A protein surface that mixes carboxylates with nonpolar side chains poses a chemical problem: covering it hides greasy groups from water, but can also strip water from the charges beside them. The site studied here, on a DUF861 domain-containing protein from the Terrabacteria group, was such a surface, and its partner was a 94-residue helical minibinder. All structures were modelled, and every effect on binding is a prediction drawn from them.

Target sequence: MERYPGIFVSKVSTEEWEPDPEVGGEMHVLCAGLEVEAGLSRFPPGGDQPIRWTLPARETLLVLEGHARIEIAGGPTLGLGAGDMASLPKGAETTWHLTTPFKEFWVLAERQADI

Starting binder: MTKAEKYFNGLKRSGEKALETGTTKDQLTFVVVAKRFLRVLDREKDNMSKEEYRRVLEGTIELLEEVYNRTDDEEVKEMIERLMERAREMLARS

The binder's second helix lay across target strands and a loop containing target D20, P21 and E22, while its fourth helix met target A32, G33 and L34. A script chose the swaps, always in the binder, and each mutant was made from and compared with the best design so far, called the parent sequence.

The first mutant was V32L+R36L+E75F+E78Q. Binder V32 had touched target M27, V29 and E37, and R36 had formed salt bridges with target D20 and E37. Binder E75 and E78 had met target L34. Predicted affinity was severely compromised. L32 kept the valine's partners and F75 lay against target G33 and L34, but L36 offered only nonpolar contact. Leaving the target's acids without their counter-charge was a likely cost.

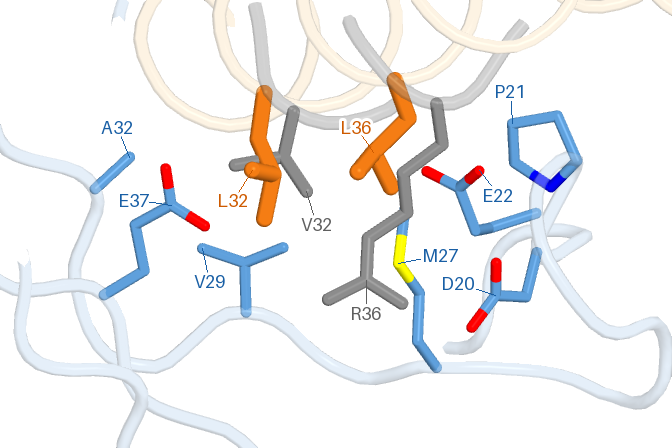
R36L and V32L near target D20, M27, V29 and E37, with old side chains gray, new ones orange and target residues blue. Only one of the repeated predictions is pictured each time, with dashes for its possible hydrogen bonds; the text counts only contacts that most of the models share.

In K25L+F37P+V40I+M79F, the outgoing residues had paired with target E16, touched P21, touched E22 and covered A32 to L34, respectively. The computed result was a large loss relative to the parent sequence. No reliable bound arrangement emerged, so contacts could not explain it, though a proline within the second helix may have distorted it.

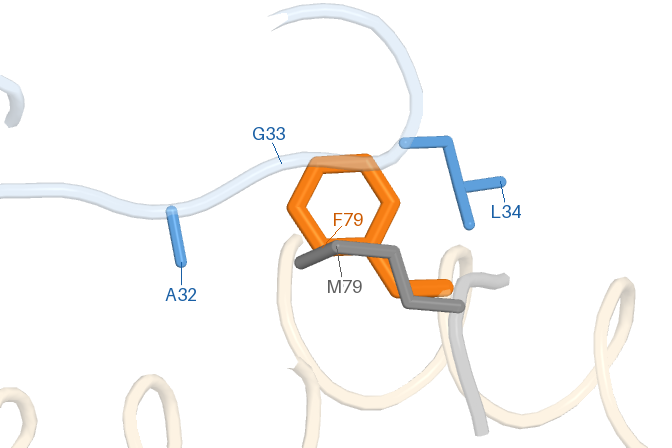
M79F beside target A32, G33 and L34.

R13D+T24R+V32D+R36Y replaced R13, which grazed target P19, and T24, which rested on target F8, along with V32 and the salt-bridging R36. Taken together, the swaps appeared to disfavor binding strongly in the model, which could not settle on a placement. Removing arginines and adding aspartates plausibly suited this acidic surface badly.

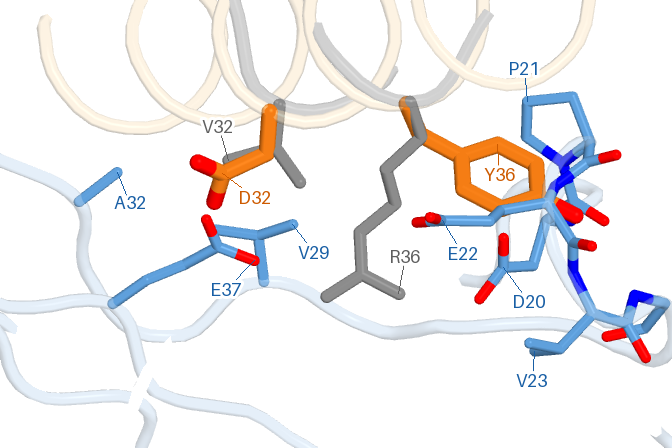
R36Y and V32D overlaid on the parent pose, near target D20, E22, V29 and E37.

L28T+Y53R changed a leucine lying against target F8 and A32 and a third-helix tyrosine with no lasting target contact. With these swaps, the target was predicted to be held about equally tightly. T28 kept target A32 but lost F8, and R53 stayed clear of the interface, suggesting that a large side chain at 28 was dispensable. The parent sequence was retained.

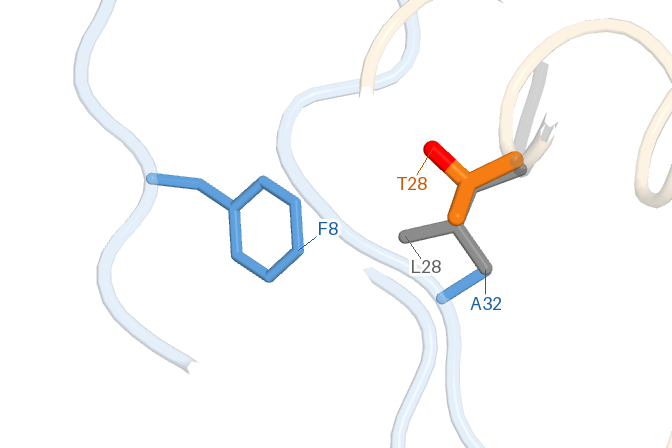
L28T beside target F8 and A32.

Next came Y7N+V33I+E75V+R86T. Binder Y7 had touched target D20 and P21, V33 had touched M27, and E75 had hydrogen-bonded to the L34 backbone, while R86 had no steady partner. The modelled bond with the target was stronger, and this mutant became the parent sequence. I33 reached target E18 and P21 as well as M27, N7 kept P21, and V75 only brushed A32 and G33. Binder T24 also gained a hydrogen bond to target E2. Fuller packing by isoleucine, or one acid fewer, may have helped, but no swap was isolated.

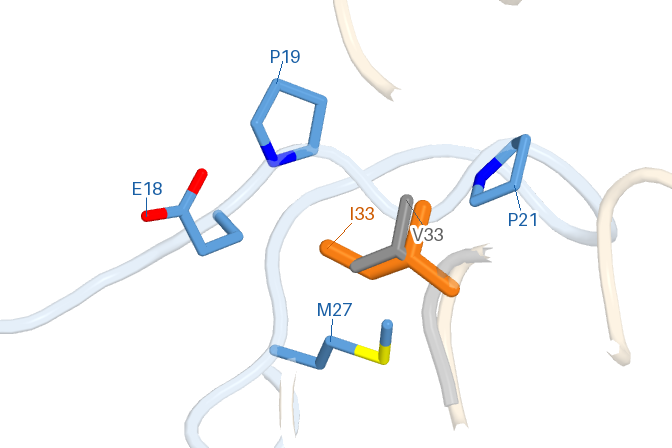
V33I among target E18, P21 and M27.

K17S+L28M+R36D+R39Y altered K17, which skimmed target E18, and L28, on target F8 and A32. It also removed R36 and R39, the latter paired with target E22 and resting on P56. The binder was expected to grip far more loosely, and no dependable complex was obtained. An aspartate facing target D20 and E37, with a neighboring positive charge also gone, probably meant repulsion.

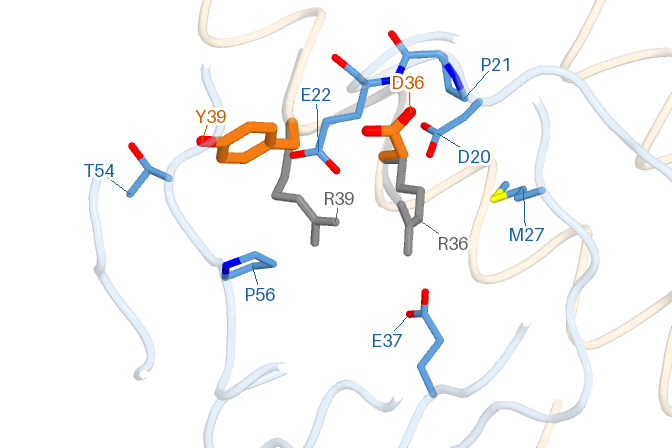
R36D and R39Y overlaid on the parent pose, near target D20, E22, E37 and P56.

S49P+M79L changed a loop serine with no steady target contact and the methionine covering target A32, G33 and L34. Predicted affinity was essentially unaltered, and neither swap was kept. L79 held on to target G33 and L34, apparently an adequate substitute, and P49 gained no partner.

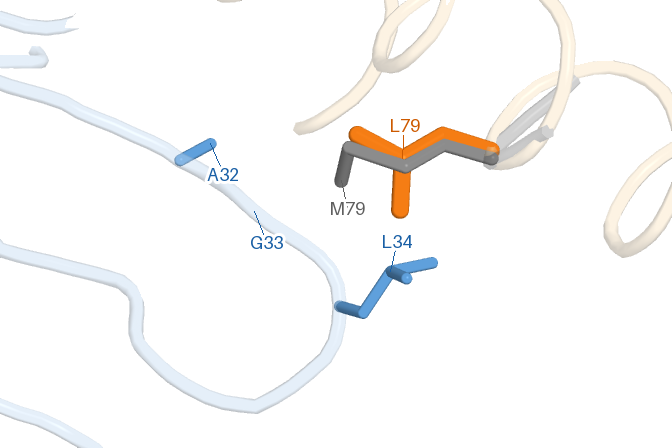
M79L against target A32, G33 and L34.

V32E+V40T put polar groups in place of valines that had touched target M27, V29 and E37 (from 32) and E22 (from 40). The prediction was a loss relative to the parent sequence. Binder E32 still met target M27 and V29 but brought its charge close to E37, and binder R36 exchanged its salt bridge to E37 for one to E22. T40 made only glancing contact. Repulsion between the acids was a reasonable explanation.

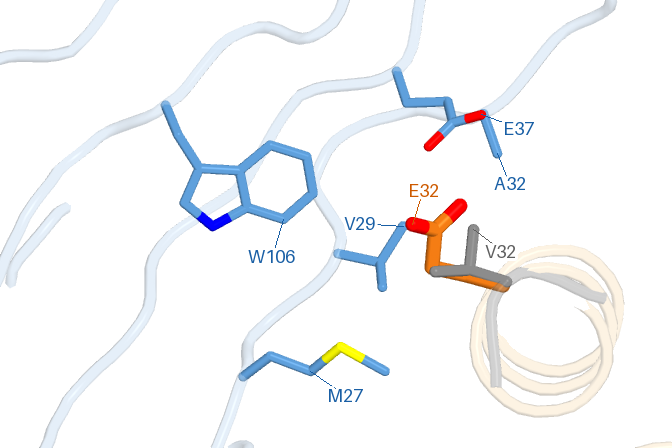
V32E near target M27, V29 and E37.

In N7Y+T24L+L28F+V40W, the old residues had met target P21, E2 and F8, F8 and A32, and E22, in that order. As a set, the swaps appeared binding-neutral in the model and were not carried forward. W40 covered target P21 and E22, and binder R43 gained a hydrogen bond to the E22 backbone. Y7 and F28 kept the earlier partners, but L24 gave up target E2. Gains and losses may have cancelled.

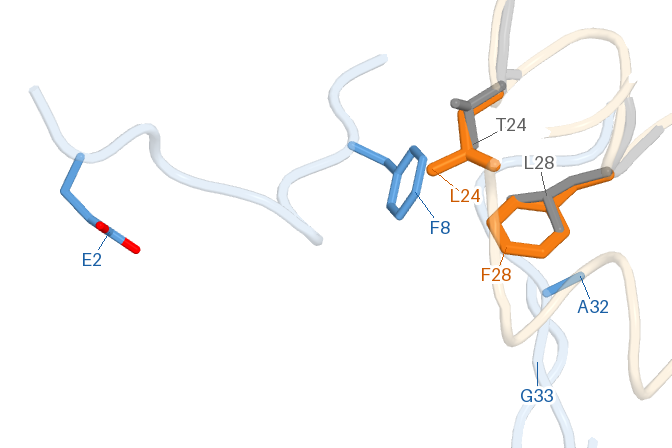
L28F and T24L near target E2, F8 and A32.

T24Y+K25Y+R39Y+V40L replaced T24, hydrogen-bonded to target E2, and V40, on target E22, along with K25 and R39, which had salt bridges to target E16 and E22. With these swaps, the target was predicted to be held far more weakly. Y25 hydrogen-bonded to target H28, Y39 lay on E22 and P56, Y24 kept only F8, and L40 scarcely reached P21. The new contacts probably could not make up for the lost ion pairs.

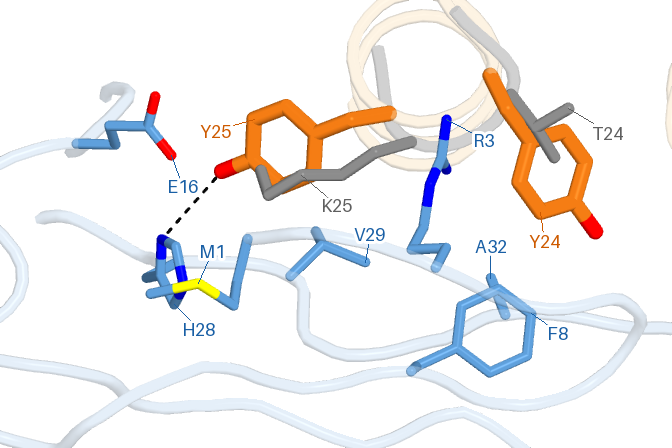
K25Y and T24Y near target F8, E16 and H28.

I33A+R36E+R43D+R82E trimmed the isoleucine on target E18, P21 and M27 and reversed the charge of three arginines. Of these, R36 had bridged target D20 and E37, R43 had grazed E22, and R82 had rested on L34. The computed bond was much weaker than in the parent sequence, with no trustworthy docking. So much added negative charge likely repelled the target, and lost packing may have added to the cost.

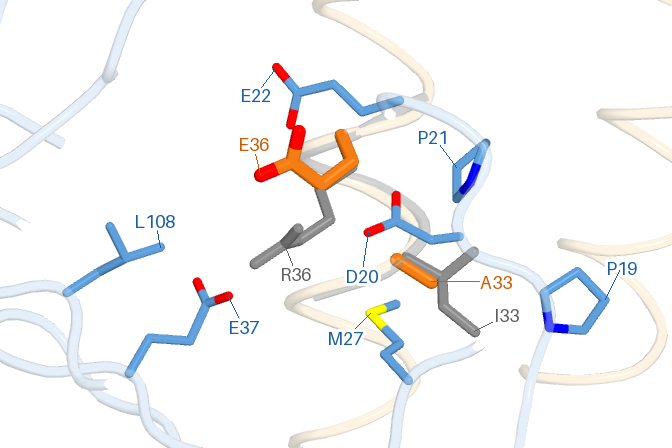
R36E and I33A overlaid on the parent pose, near target D20, P21, M27 and E37.

In K25M+K35R+R39K+R82V, binder K25 had been paired with target E16, K35 with E37 and E110, and R39 with E22, while R82 had touched L34. The binder was expected to grip more loosely. M25 lay on target F8 and L30, R35 bridged only E37, K39 kept E22 but lost P56, and V82 hardly met L34. Charge was conserved at 35 and 39, so side-chain geometry may have mattered there, or the cost may have come from 25 or 82.

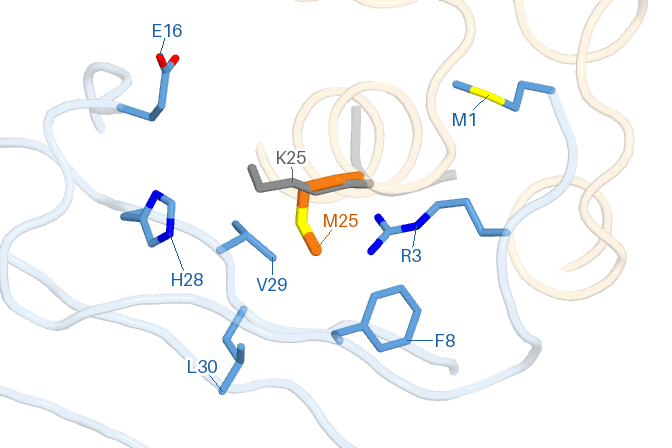
K25M near target F8, E16 and L30.

R36Y+M79F put aromatic rings in place of the arginine bridging target D20 and E37 and the methionine on target A32 to L34. Predicted affinity was compromised. Y36 kept the packing against target P21, E22 and M27 and hydrogen-bonded to E37, while F79 kept G33 and L34. A neutral hydroxyl was probably an incomplete substitute for arginine's charge.

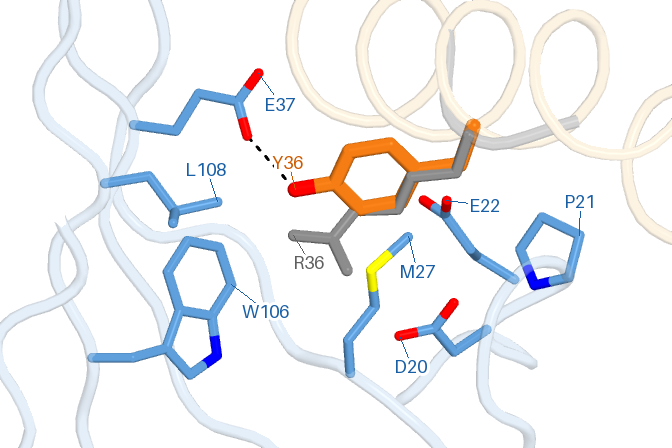
R36Y among target D20, P21, M27 and E37.

R36V+R82W exchanged the same bridging arginine and the one resting on target L34. The model gave a large loss relative to the parent sequence. V36 reached only target P21, W82 made little contact with L34, and binder I33 lost P21. Binder R43 gained a salt bridge to target E22, but this apparently could not replace both the charge and the reach of R36.

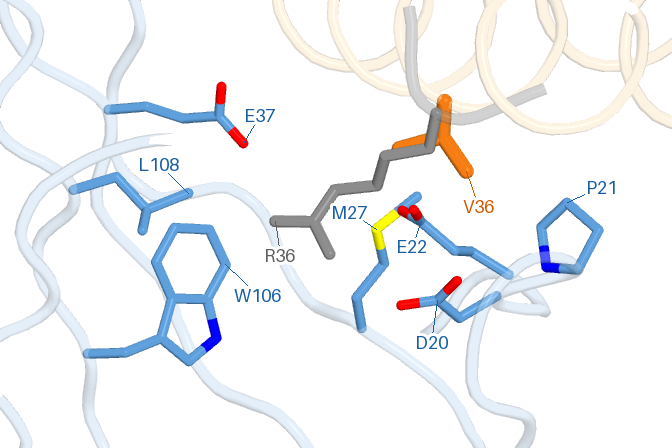
R36V near target D20, P21, M27 and E37.

T24L+F37L+E78L+M79A changed residues that had touched target E2 and F8 (from 24), P21 (from 37), L34 (from 78) and A32 to L34 (from 79). Together they appeared binding-neutral in the prediction, and the parent sequence stayed. L24 kept its partners without the hydrogen bond, and L78 still met target L34, while L37 and A79 nearly lost touch. These contacts seemed to carry little weight, unless the new leucines compensated.

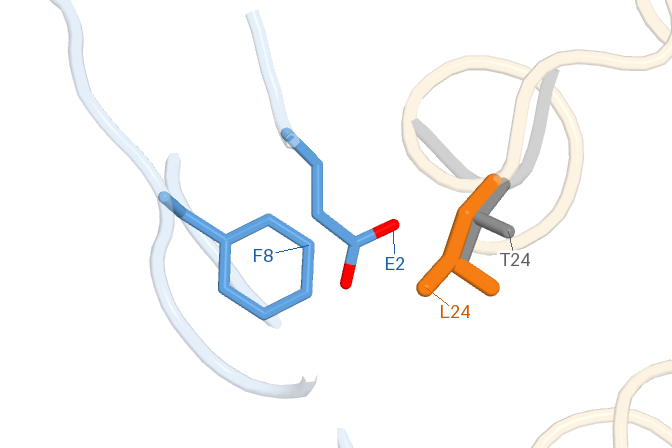
T24L beside target E2 and F8.

K35D+R39E reversed the charges that had paired with target E37 and E110 (from 35) and E22 (from 39). With this pair, the target was predicted to be held far more weakly. D35 had no stable partner, E39 sat near the like charge of target E22, and binder E78 and R82 left target L34. Since R36 was unchanged, the result suggested that it needed support from its basic neighbors.

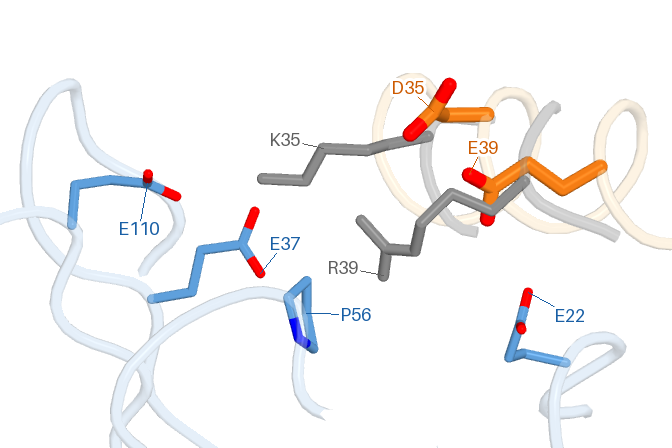
R39E and K35D near target E22, E37 and E110.

K25E+R36V+V40Y+M79V replaced the partners of target E16, D20 and E37, E22, and A32 to L34, respectively. The modelled bond was much weaker than in the parent sequence. The binder could not be placed with confidence, but losing two positive charges and adding a negative one offered a likely reason.

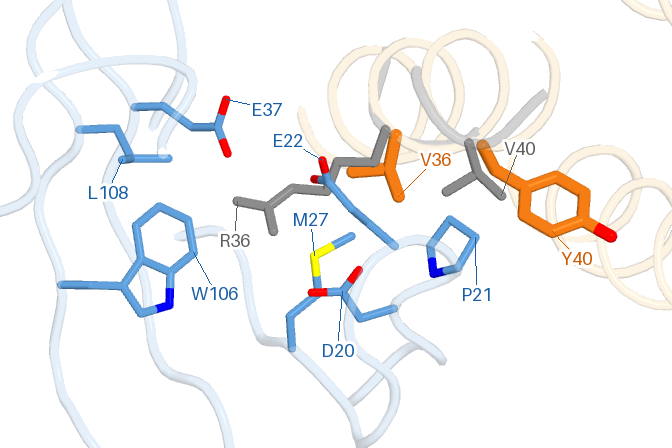
R36V and V40Y overlaid on the parent pose, near target D20, P21, E22 and E37.

V40W+L83A enlarged the valine touching target E22 and shortened a fourth-helix leucine with no steady target contact. The binder was expected to grip more tightly, and this mutant became the parent sequence. W40 spread over target P21 and E22, and binder R43 hydrogen-bonded to the E22 backbone, although binder R36 lost its bridge to target E37 and T24 left target F8. The broad indole may have covered the loop better. However, V40W had also been in a neutral mutant, and L83A could have acted indirectly, so neither earned sole credit.

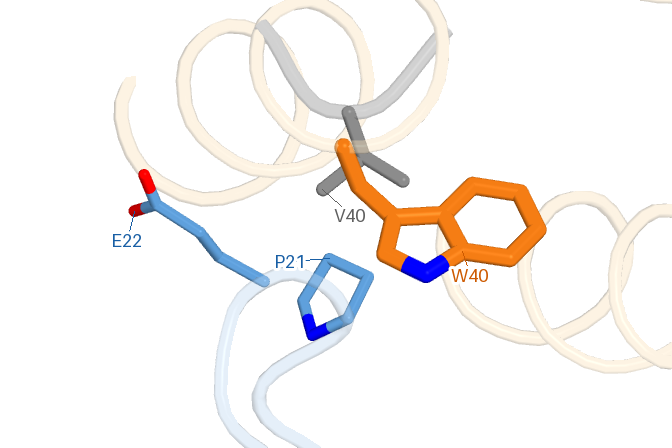
V40W against target P21 and E22.

V32A+R43M shortened the valine on target M27, V29 and E37 and removed the arginine that hydrogen-bonded to the backbone of target E22 and R52. Predicted affinity was about unaltered, and the swaps were not kept. Binder A32 only skimmed the valine's partners and M43 made no lasting contact, but R36 regained its salt bridge to target E37, which may have offset both losses.

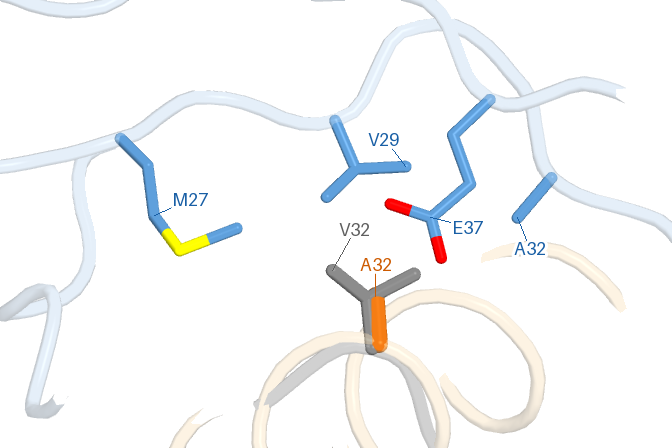
V32A near target M27, V29 and E37.

The best design overall carried Y7N+V33I+V40W+E75V+L83A+R86T. It had a confidently modelled interface and was predicted to bind better than the start.

Final binder: MTKAEKNFNGLKRSGEKALETGTTKDQLTFVVIAKRFLRWLDREKDNMSKEEYRRVLEGTIELLEEVYNRTDDEVVKEMIERAMETAREMLARS

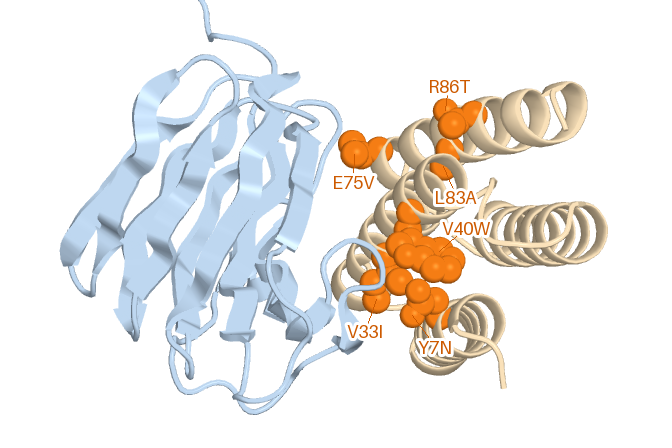
The final complex, with the target pale blue, the binder pale orange and side chains that differ from the start as orange spheres.

For this target, the predictions favored a second helix that presented positive charge beside nonpolar packing. Binder R36 had the most consistent support, pairing with target D20, and in some models E37, while lying along P21 and M27. Every mutant that replaced it fared worse, although each carried other swaps. The predictions also favored keeping binder K35 opposite target E37, R39 opposite target E22, and K25, which in the final model met target F8 and the V29 backbone.

Among the packing positions, the favored choices were a small nonpolar residue at binder 32, isoleucine at 33 over target P21 and M27, and tryptophan at 40 over target P21 and E22, the last two supported only in combination with other swaps. Binder positions 24, 28, 78 and 79 tolerated some variety. The predictions argued against acids at binder 32, 35, 36 or 39, against trading the central basic residues for uncharged ones, and, more tentatively, against proline within the second helix.